The starting design is a 73-residue minibinder modelled against a pentapeptide repeat-containing protein from Reyranella sp., or possibly one domain of it.

Target sequence: MYDFGARECSFRGVRFHGSTFTKAISKRVIVTRARFEACNFAFTDFSGVSLESCEFRTCRFLDTALFDVNLTDAVLRDCSLEKAEWERANLTRADLRGSTISGLNLAVLSGYAGLMIGESQQTELLERLGVSVNPD

Starting binder: GNPFPSEKTDDYAELIVRDKDGDVLIILQFDAKTQELAIPPIGDRDALSKNSELIAEGMKKFSDEVDELQANN

Predicted starting complex, target first:
Amino acid sequence: MYDFGARECSFRGVRFHGSTFTKAISKRVIVTRARFEACNFAFTDFSGVSLESCEFRTCRFLDTALFDVNLTDAVLRDCSLEKAEWERANLTRADLRGSTISGLNLAVLSGYAGLMIGESQQTELLERLGVSVNPD
Amino acid sequence: GNPFPSEKTDDYAELIVRDKDGDVLIILQFDAKTQELAIPPIGDRDALSKNSELIAEGMKKFSDEVDELQANN
Repeated sequence: MYDFGARECSFRGVRFHGSTFTKAISKRVIVTRARFEACNFAFTDFSGVSLESCEFRTCRFLDTALFDVNLTDAVLRDCSLEKAEWERANLTRADLRGSTISGLNLAVLSGYAGLMIGESQQTELLERLGVSVNPD
Repeated sequence: GNPFPSEKTDDYAELIVRDKDGDVLIILQFDAKTQELAIPPIGDRDALSKNSELIAEGMKKFSDEVDELQANN
């Protein structure tokens, strides 16, 4: 169950405030679980934002800054992530199946344990790390 | 009443989503000078979930206002 959703919105070029999708109550942070469908985040800046457990379906993230973003348990299905910038992002248990992830370098992430990918994404990730994938 | 009261200046936009009882569900804020968008959390999770379609409508109206501000700045 998600706390709120958005469909077919454009947020091109905006920078998300670091407390967006979170609320601090005394010494505790509460995460807002948002769902975005068919939204345009091209050229946005999510750096340092928590997107934990948020869902993005059929969204565009062209040239999006995701530095230090928390995507733990997030779903990014059928999204376009061309030229996204991933340094220190946390993708622990995230689901990227169906998304274009060209340029994603696992070595720069802060975490990727349990990251879900489709078989069609395997070669691209390994080659980005410098591993040559060849037929037997 | 109006479920989407809003305020817009040359460089700022705010839109509030209210439920049928007039209670605030979320506030959407954008400052065109800094390009910063904020969603200060208001309302409880149950109220947000029960009003997901109303909130989606408000988000769409707000994104249109942001597009207008960005076109003018």

The binder's fourth strand pairs backbone to backbone with the target's Arg15 and His17, setting binder Leu37 against target Phe11, Val14 and Phe16. The binder's helix follows the target's N-terminal stretch, with salt bridges from its Arg45 and Glu53 to the target's Asp3 and Arg7.

Every structure and binding effect here is computed, and none has been measured. Each round makes substitutions in the parent sequence, meaning the best design up to that point.

Would S49E with A56S hurt the binder's grip on the target? No, predicted binding holds steady. In the helix, Glu49 keeps the main-chain hydrogen bond to the target's Asp3 but loses serine's bond to the Tyr2 backbone. Ser56, replacing an alanine that only grazed the target, bonds to the backbone of target Gly5. Loss and gain may cancel, and the parent stays.

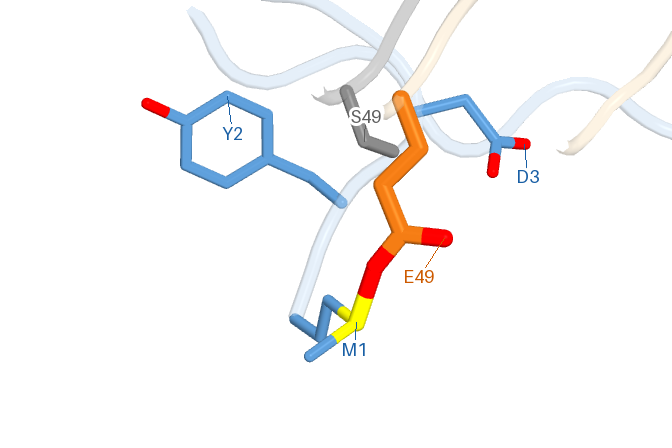
S49E beside target Met1, Tyr2 and Asp3, with the old side chain gray, the new one orange and the target's residues blue. The close-ups each come from a single predicted structure, whose polar contacts are dashed; the discussion ignores those that don't recur across predictions.

Does M59R undermine what the parent sequence does well? Yes, severely, in the prediction. The helix's Met59 rests against the target's Ala6, and with arginine there the complex has no reliable placement. The likely reason is that a charged group is costly to bury on a nonpolar patch.

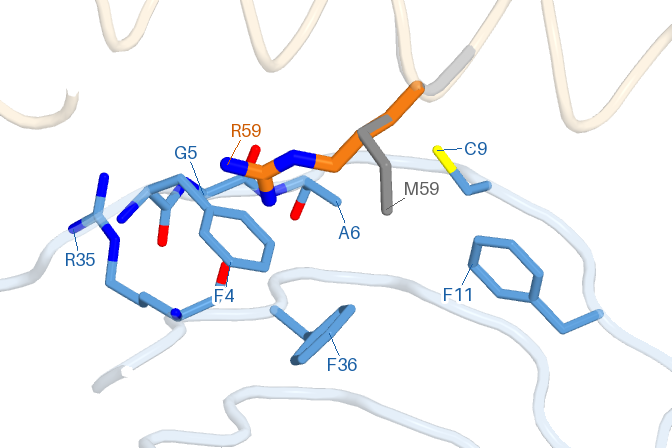
M59R overlaid on the parent's pose, near target Ala6, Phe11 and Phe36.

Is the Q35R variant going to bind worse? No, it is predicted to bind better. This fourth-strand position keeps its backbone pairing with the target's Arg15 and adds a hydrogen bond to the backbone of target Gly13. Arginine's longer reach plausibly supplies that bond, which seems to outweigh having another positive charge near Arg15. Q35R joins the parent sequence.

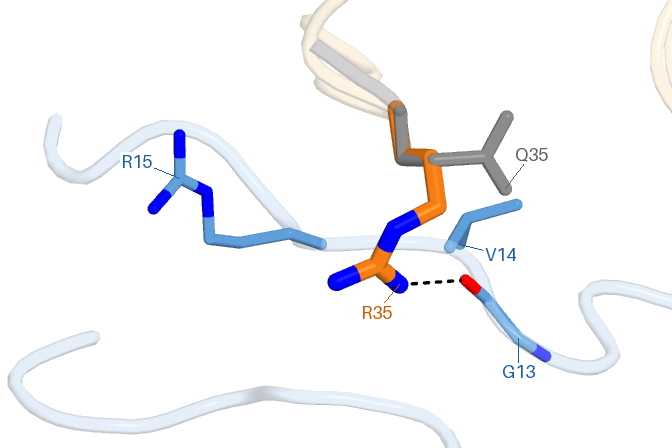
Q35R beside target Gly13, Val14 and Arg15.

Would ordering R45F with A56S give me a better binder? No, the model expects a worse one. Phe45 still leans on the target's Asp3, but cannot make arginine's salt bridge to it or the hydrogen bond to target Val31's backbone. Ser56 bonds to the backbone of target Arg7, while binder Glu53 loses its salt bridge to that residue and Ser49 its bond to Asp3. I suspect the missing arginine, though it is not tested alone.

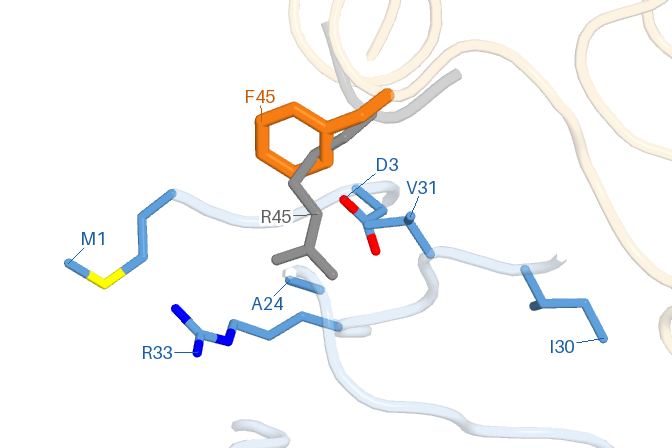
R45F near target Asp3, Val31 and Arg33.

Is Q70V an upgrade or a downgrade? A predicted downgrade. Gln70, late in the helix, hydrogen-bonds to the backbone of the target's Arg12, which the short, nonpolar valine only brushes. A new bond between binder Asp67 and target Ser10 apparently does not make up the difference.

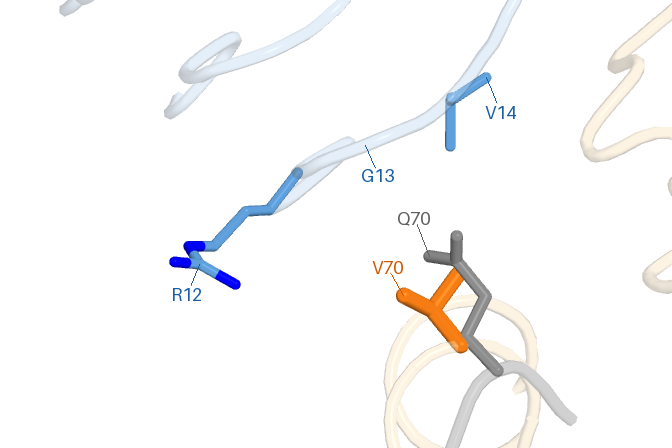
Q70V beside target Arg12, Gly13 and Val14.

Would E36D with L48Q loosen the binder's hold? Yes, computed binding weakens. The strand's Glu36 lies against the target's His17, and the shorter aspartate hardly reaches it. In the helix, Gln48 maintains leucine's contact with target Asp3. Binder Ala38, Ile39 and Gly43 also lose contacts with target His17, Thr20 and Lys23, respectively, suggesting that the strand and following loop sit less snugly. Either substitution could be responsible.

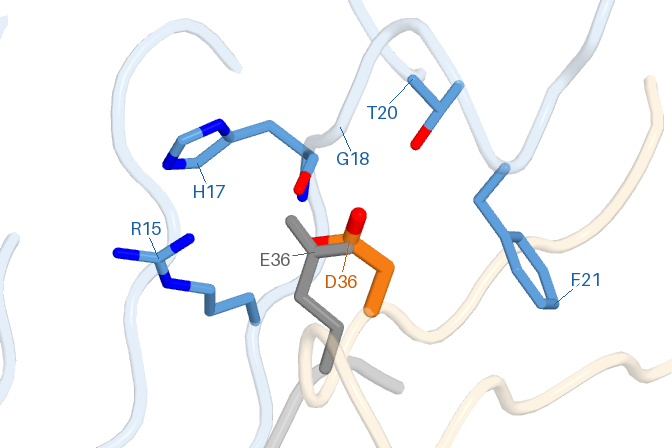
E36D near target Arg15, His17 and Thr20.

Does combining L37F, D44N, E53D and S63Q undermine the parent sequence? Yes, the prediction is far worse, with no dependable bound arrangement. Phenylalanine may crowd Leu37's hydrophobic site, and glutamine may be too large where Ser63 meets the target's Cys9. Asp53 also shortens the side chain that reached target Arg7, while the loop's Asp44 had little contact to lose. These effects cannot be separated.

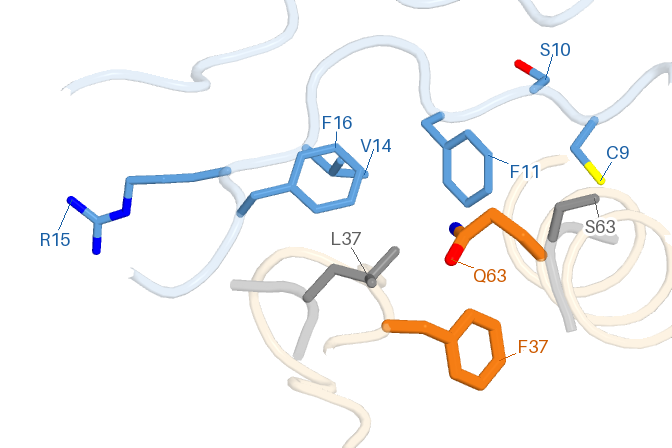
L37F and S63Q overlaid on the parent's pose, near target Cys9, Phe11, Val14 and Phe16.

Is the I42V and S49R variant going to bind worse? No, its modelled binding is better. In the loop, Val42 keeps isoleucine's backbone hydrogen bond to the target's Lys23. Arg49 trades serine's backbone-directed bonds for a salt bridge to target Asp3 and contact with Met1, despite approaching the target's positive Arg33. That second positive partner for Asp3 is the likelier source of the gain, but the substitutions arrive together, and both are carried forward.

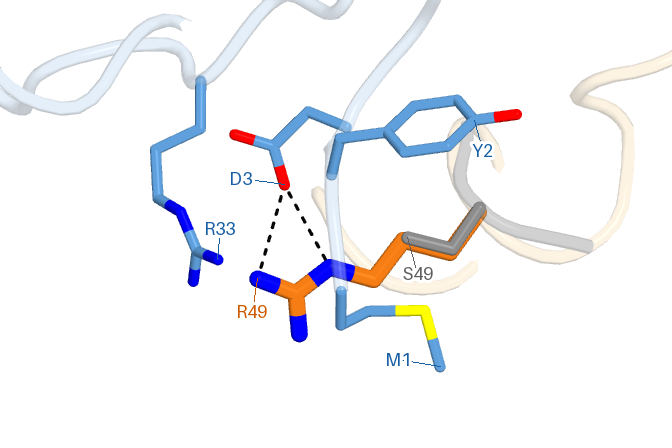
S49R among target Met1, Tyr2, Asp3 and Arg33.

Would ordering I26P, E36N, R45W and L48E together get me a better binder? No, a much worse one by prediction, and the model cannot place it with confidence. Trp45 gives up a salt bridge to the target's Asp3, and Glu48 brings negative charge beside that same aspartate. Asn36 shortens the side chain lying on target His17, and Pro26 could disrupt the binder's third strand. Any of these might contribute.

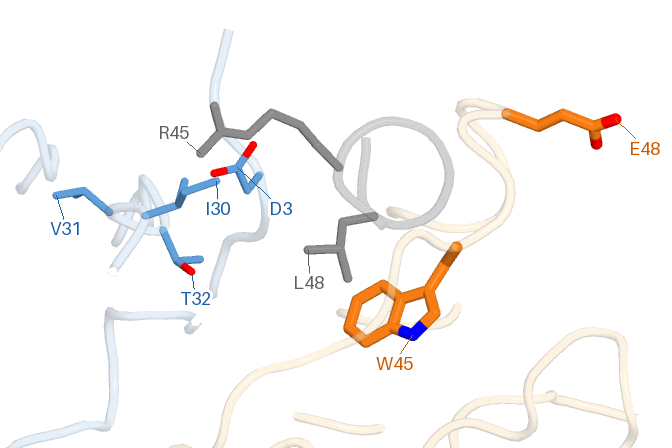
R45W and L48E overlaid on the parent's pose, near target Asp3, Ile30, Val31 and Thr32.

Is E7K an upgrade or a downgrade? Neither; it is computed to be a sideways move. This position in the binder's first strand makes no lasting contact with the target as glutamate or lysine, which probably explains why reversing its charge matters so little. The parent keeps Glu7.

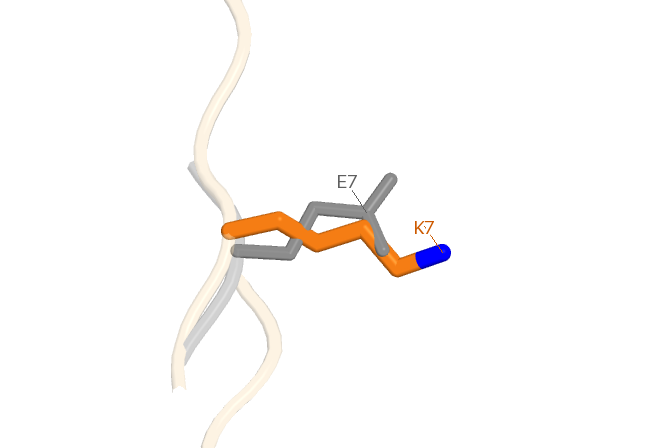
E7K, with no target residue close enough to draw.

Would R35Q with R49E hurt the binder's grip? Yes, the predicted grip is weaker. Gln35 retains the strand pairing but loses the bond to target Gly13. Glu49 touches target Met1 and makes a main-chain bond to Asp3, yet cannot form a salt bridge with another acid. Both changes remove a positive charge from near a target arginine, so the result suggests that the lost interactions matter more than that repulsion.

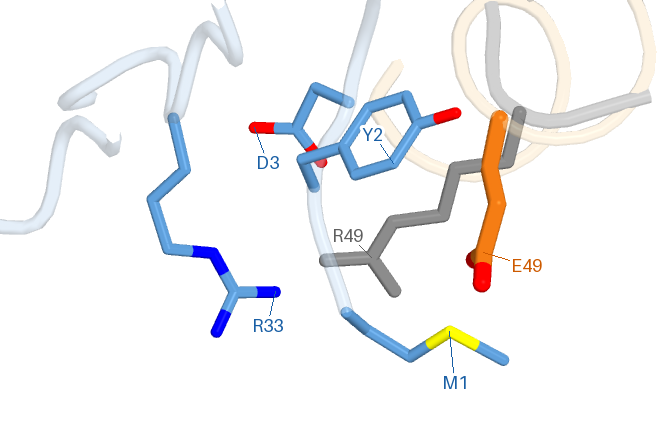
R49E beside target Met1, Asp3 and Arg33.

Does the set P5F, K8L, T34K and E65A undermine the parent sequence? No, the prediction says it builds on it. Positions 5 and 8 in the first strand and 65 in the helix stay clear of the target, and loop position 34 only skims target Arg15 before and after. Elsewhere, binder Ile39 gains backbone hydrogen bonds to target Thr20 and Phe21 and nestles against Phe21, while losing touch with Phe4. Binder Met59 also leaves target Phe11. The benefit may be indirect, since the substituted residues' own contacts do not explain it. All four enter the parent.

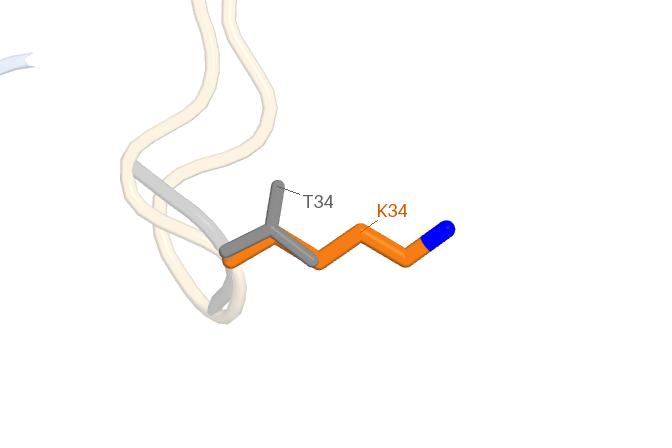
T34K, with no target residue near enough to be shown.

Is a variant with I26Y, F30I, R45Y and Q70R going to bind worse? Yes, far worse according to the model, which finds no convincing complex. In this parent, the third strand's Ile26 and Phe30 cover target Phe4 and Val14, and both change shape. Tyr45 cannot supply the salt bridge to target Asp3, and Arg70 puts positive charge near target Arg12. No single cause can be picked out.

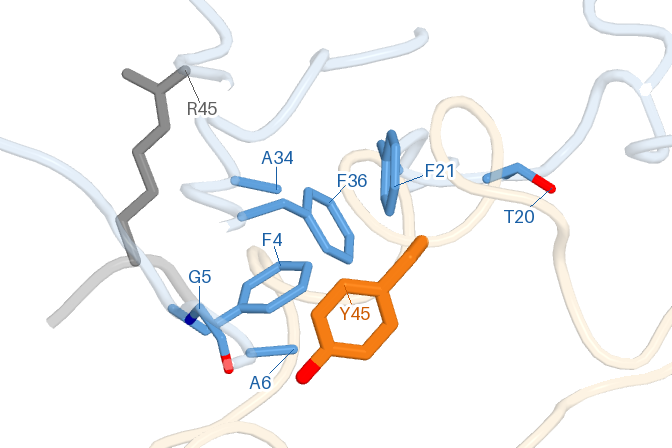
R45Y overlaid on the parent's pose, with target Phe4, Ala6, Phe21 and Phe36 among the residues drawn.

Would ordering R35M, I39F, R49L and I55R give me a better binder? No, the prediction is much poorer and the binding position uncertain. Met35 and Leu49 lack the polar groups that engaged target Gly13 and Asp3. Phe39 adds bulk where the loop meets target Thr20 and Phe21, and Arg55 puts a charge where the helix covered target Phe4. The damage could well be cumulative.

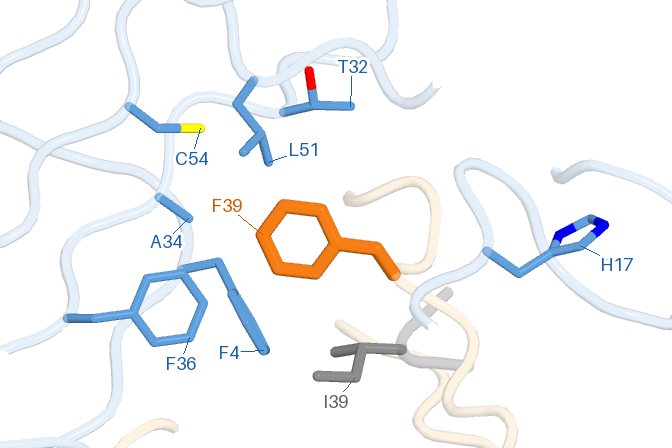
I39F with target Phe4, His17, Thr32 and Phe36 among the residues drawn.

Is the combination of F30M, V42I, R45H and D67G an upgrade or a downgrade? A large predicted downgrade. Met30 and Ile42 preserve the contacts with target Val14 and Lys23. His45 hydrogen-bonds to target Asp3 and touches Ile30 and Thr32, but the salt bridge and the bond to Val31's backbone are gone. Gly67 loses a faint contact with target Ser10 and may destabilize the helix. Histidine seems a poor stand-in for arginine, although the blame may be shared.

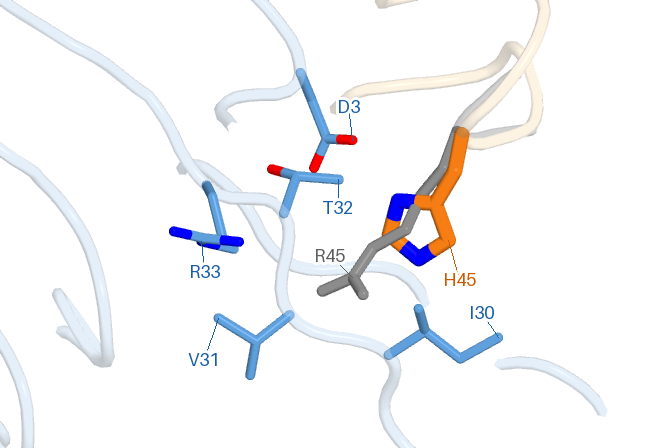
R45H beside target Asp3, Ile30, Val31 and Thr32.

Would D10P, D11N, F30Y and S52E weaken the binder's hold? Yes, sharply, in the calculation. Loop positions 10 and 11 remain away from the target, Tyr30 still meets target Val14, and the helix's Glu52 gains a hydrogen bond and close contact with target Tyr2. Meanwhile, binder Ile39 loses its bond to target Thr20, and Leu48 its contact with Phe4. These shifts hardly account for so large a drop; strain from the proline or extra negative charge near target Asp3 may contribute.

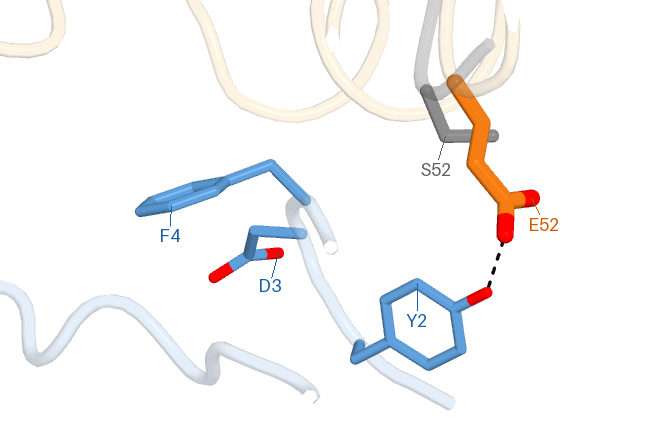
S52E beside target Tyr2, Asp3 and Phe4.

Does L37E undermine what the parent sequence does well? Yes, predicted binding falls drastically, leaving no trustworthy pose. Leu37 sits among the target's Phe11, Val14 and Phe16, in the middle of the strand pairing. Glutamate would bury a charge in that greasy cluster, and with no other substitution present, this is direct evidence that the position matters.

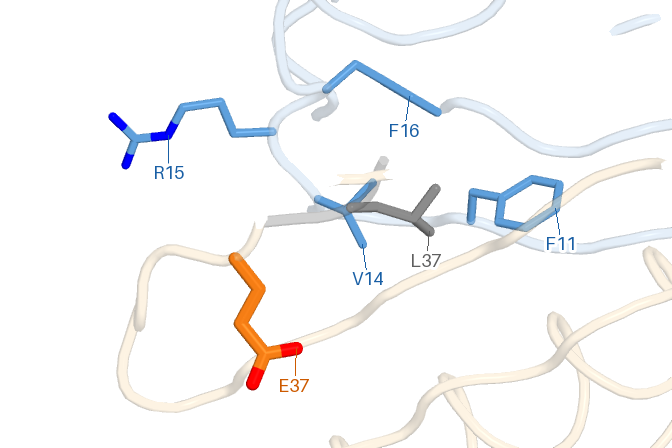
L37E overlaid on the parent's pose, among target Phe11, Val14, Arg15 and Phe16.

Is the R35A, L37K, I39V and D44S variant going to bind worse? Yes, far worse in the model, which cannot settle on a complex. Lys37 puts the opposite charge into the same hydrophobic site, making it my main suspect. However, Ala35 also removes the reach to target Gly13, and Val39 trims the side chain against target Thr20 and Phe21. Ser44 replaces a residue only marginally touching target Lys23.

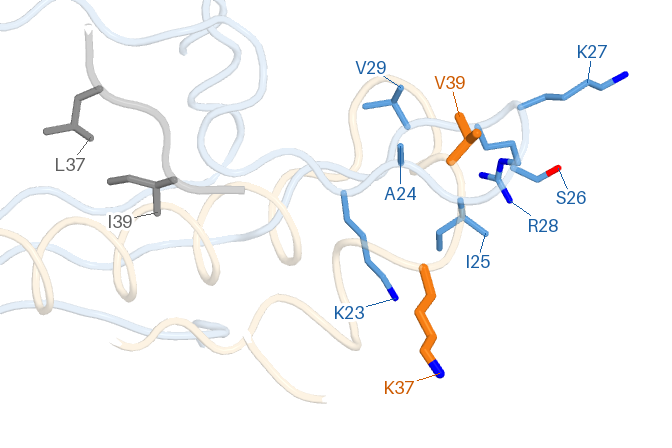
I39V and L37K overlaid on the parent's pose, with the target's stretch from Lys23 to Val29.

Would ordering L37F, I39T, P41L and S63H give me a better binder? No, it is expected to be far worse, with no credible docking. Phe37 and His63 add bulk on either side of target Phe11, Thr39 makes a hydrophobic contact more polar, and Leu41 replaces a rigid proline fitted against target Phe21, Thr22 and Thr32. Both Phe37 variants fare badly, but both also enlarge position 63, so crowding at 37 remains a guess.

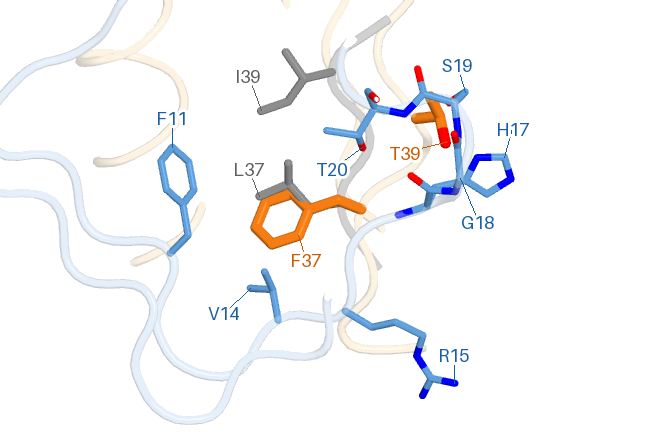
L37F and I39T overlaid on the parent's pose, near target Phe11, Val14, His17 and Thr20.

The best design overall carries P5F, K8L, T34K, Q35R, I42V, S49R and E65A. It is predicted to bind far better than the starting design, with a confidently modelled interface.

Final binder: GNPFFSELTDDYAELIVRDKDGDVLIILQFDAKKRELAIPPVGDRDALRKNSELIAEGMKKFSDAVDELQANN

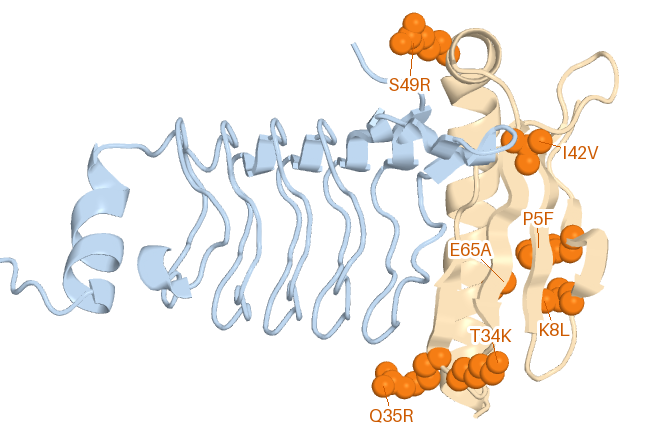
The final complex, with the target pale blue, the binder pale orange and the side chains that differ from the start as orange spheres.

The predictions favor a binder that pairs a strand with this target's Arg15 and His17 and continues the backbone bonding to Thr20, Phe21 and Lys23. Nonpolar side chains carry the middle of the interface: binder Leu37 against target Phe11, Val14 and Phe16, and Met59 against Ala6 and Phe36. Binder Ile39 and Pro41 cover target Phe21, and Ile26, Leu48 and Ile55 cover Phe4, though none of these is tested alone.

Around that core, the models prefer long polar side chains: binder Arg35 and Gln70 reaching the backbone at target Gly13 and Arg12, and, on evidence from combined substitutions, Arg45 and Arg49 forming salt bridges with target Asp3. They argue most clearly against glutamate at binder position 37, arginine at 59 and valine at 70. More tentatively, they discourage replacing Arg45, shortening Glu36 or adding bulk at 37 and 63.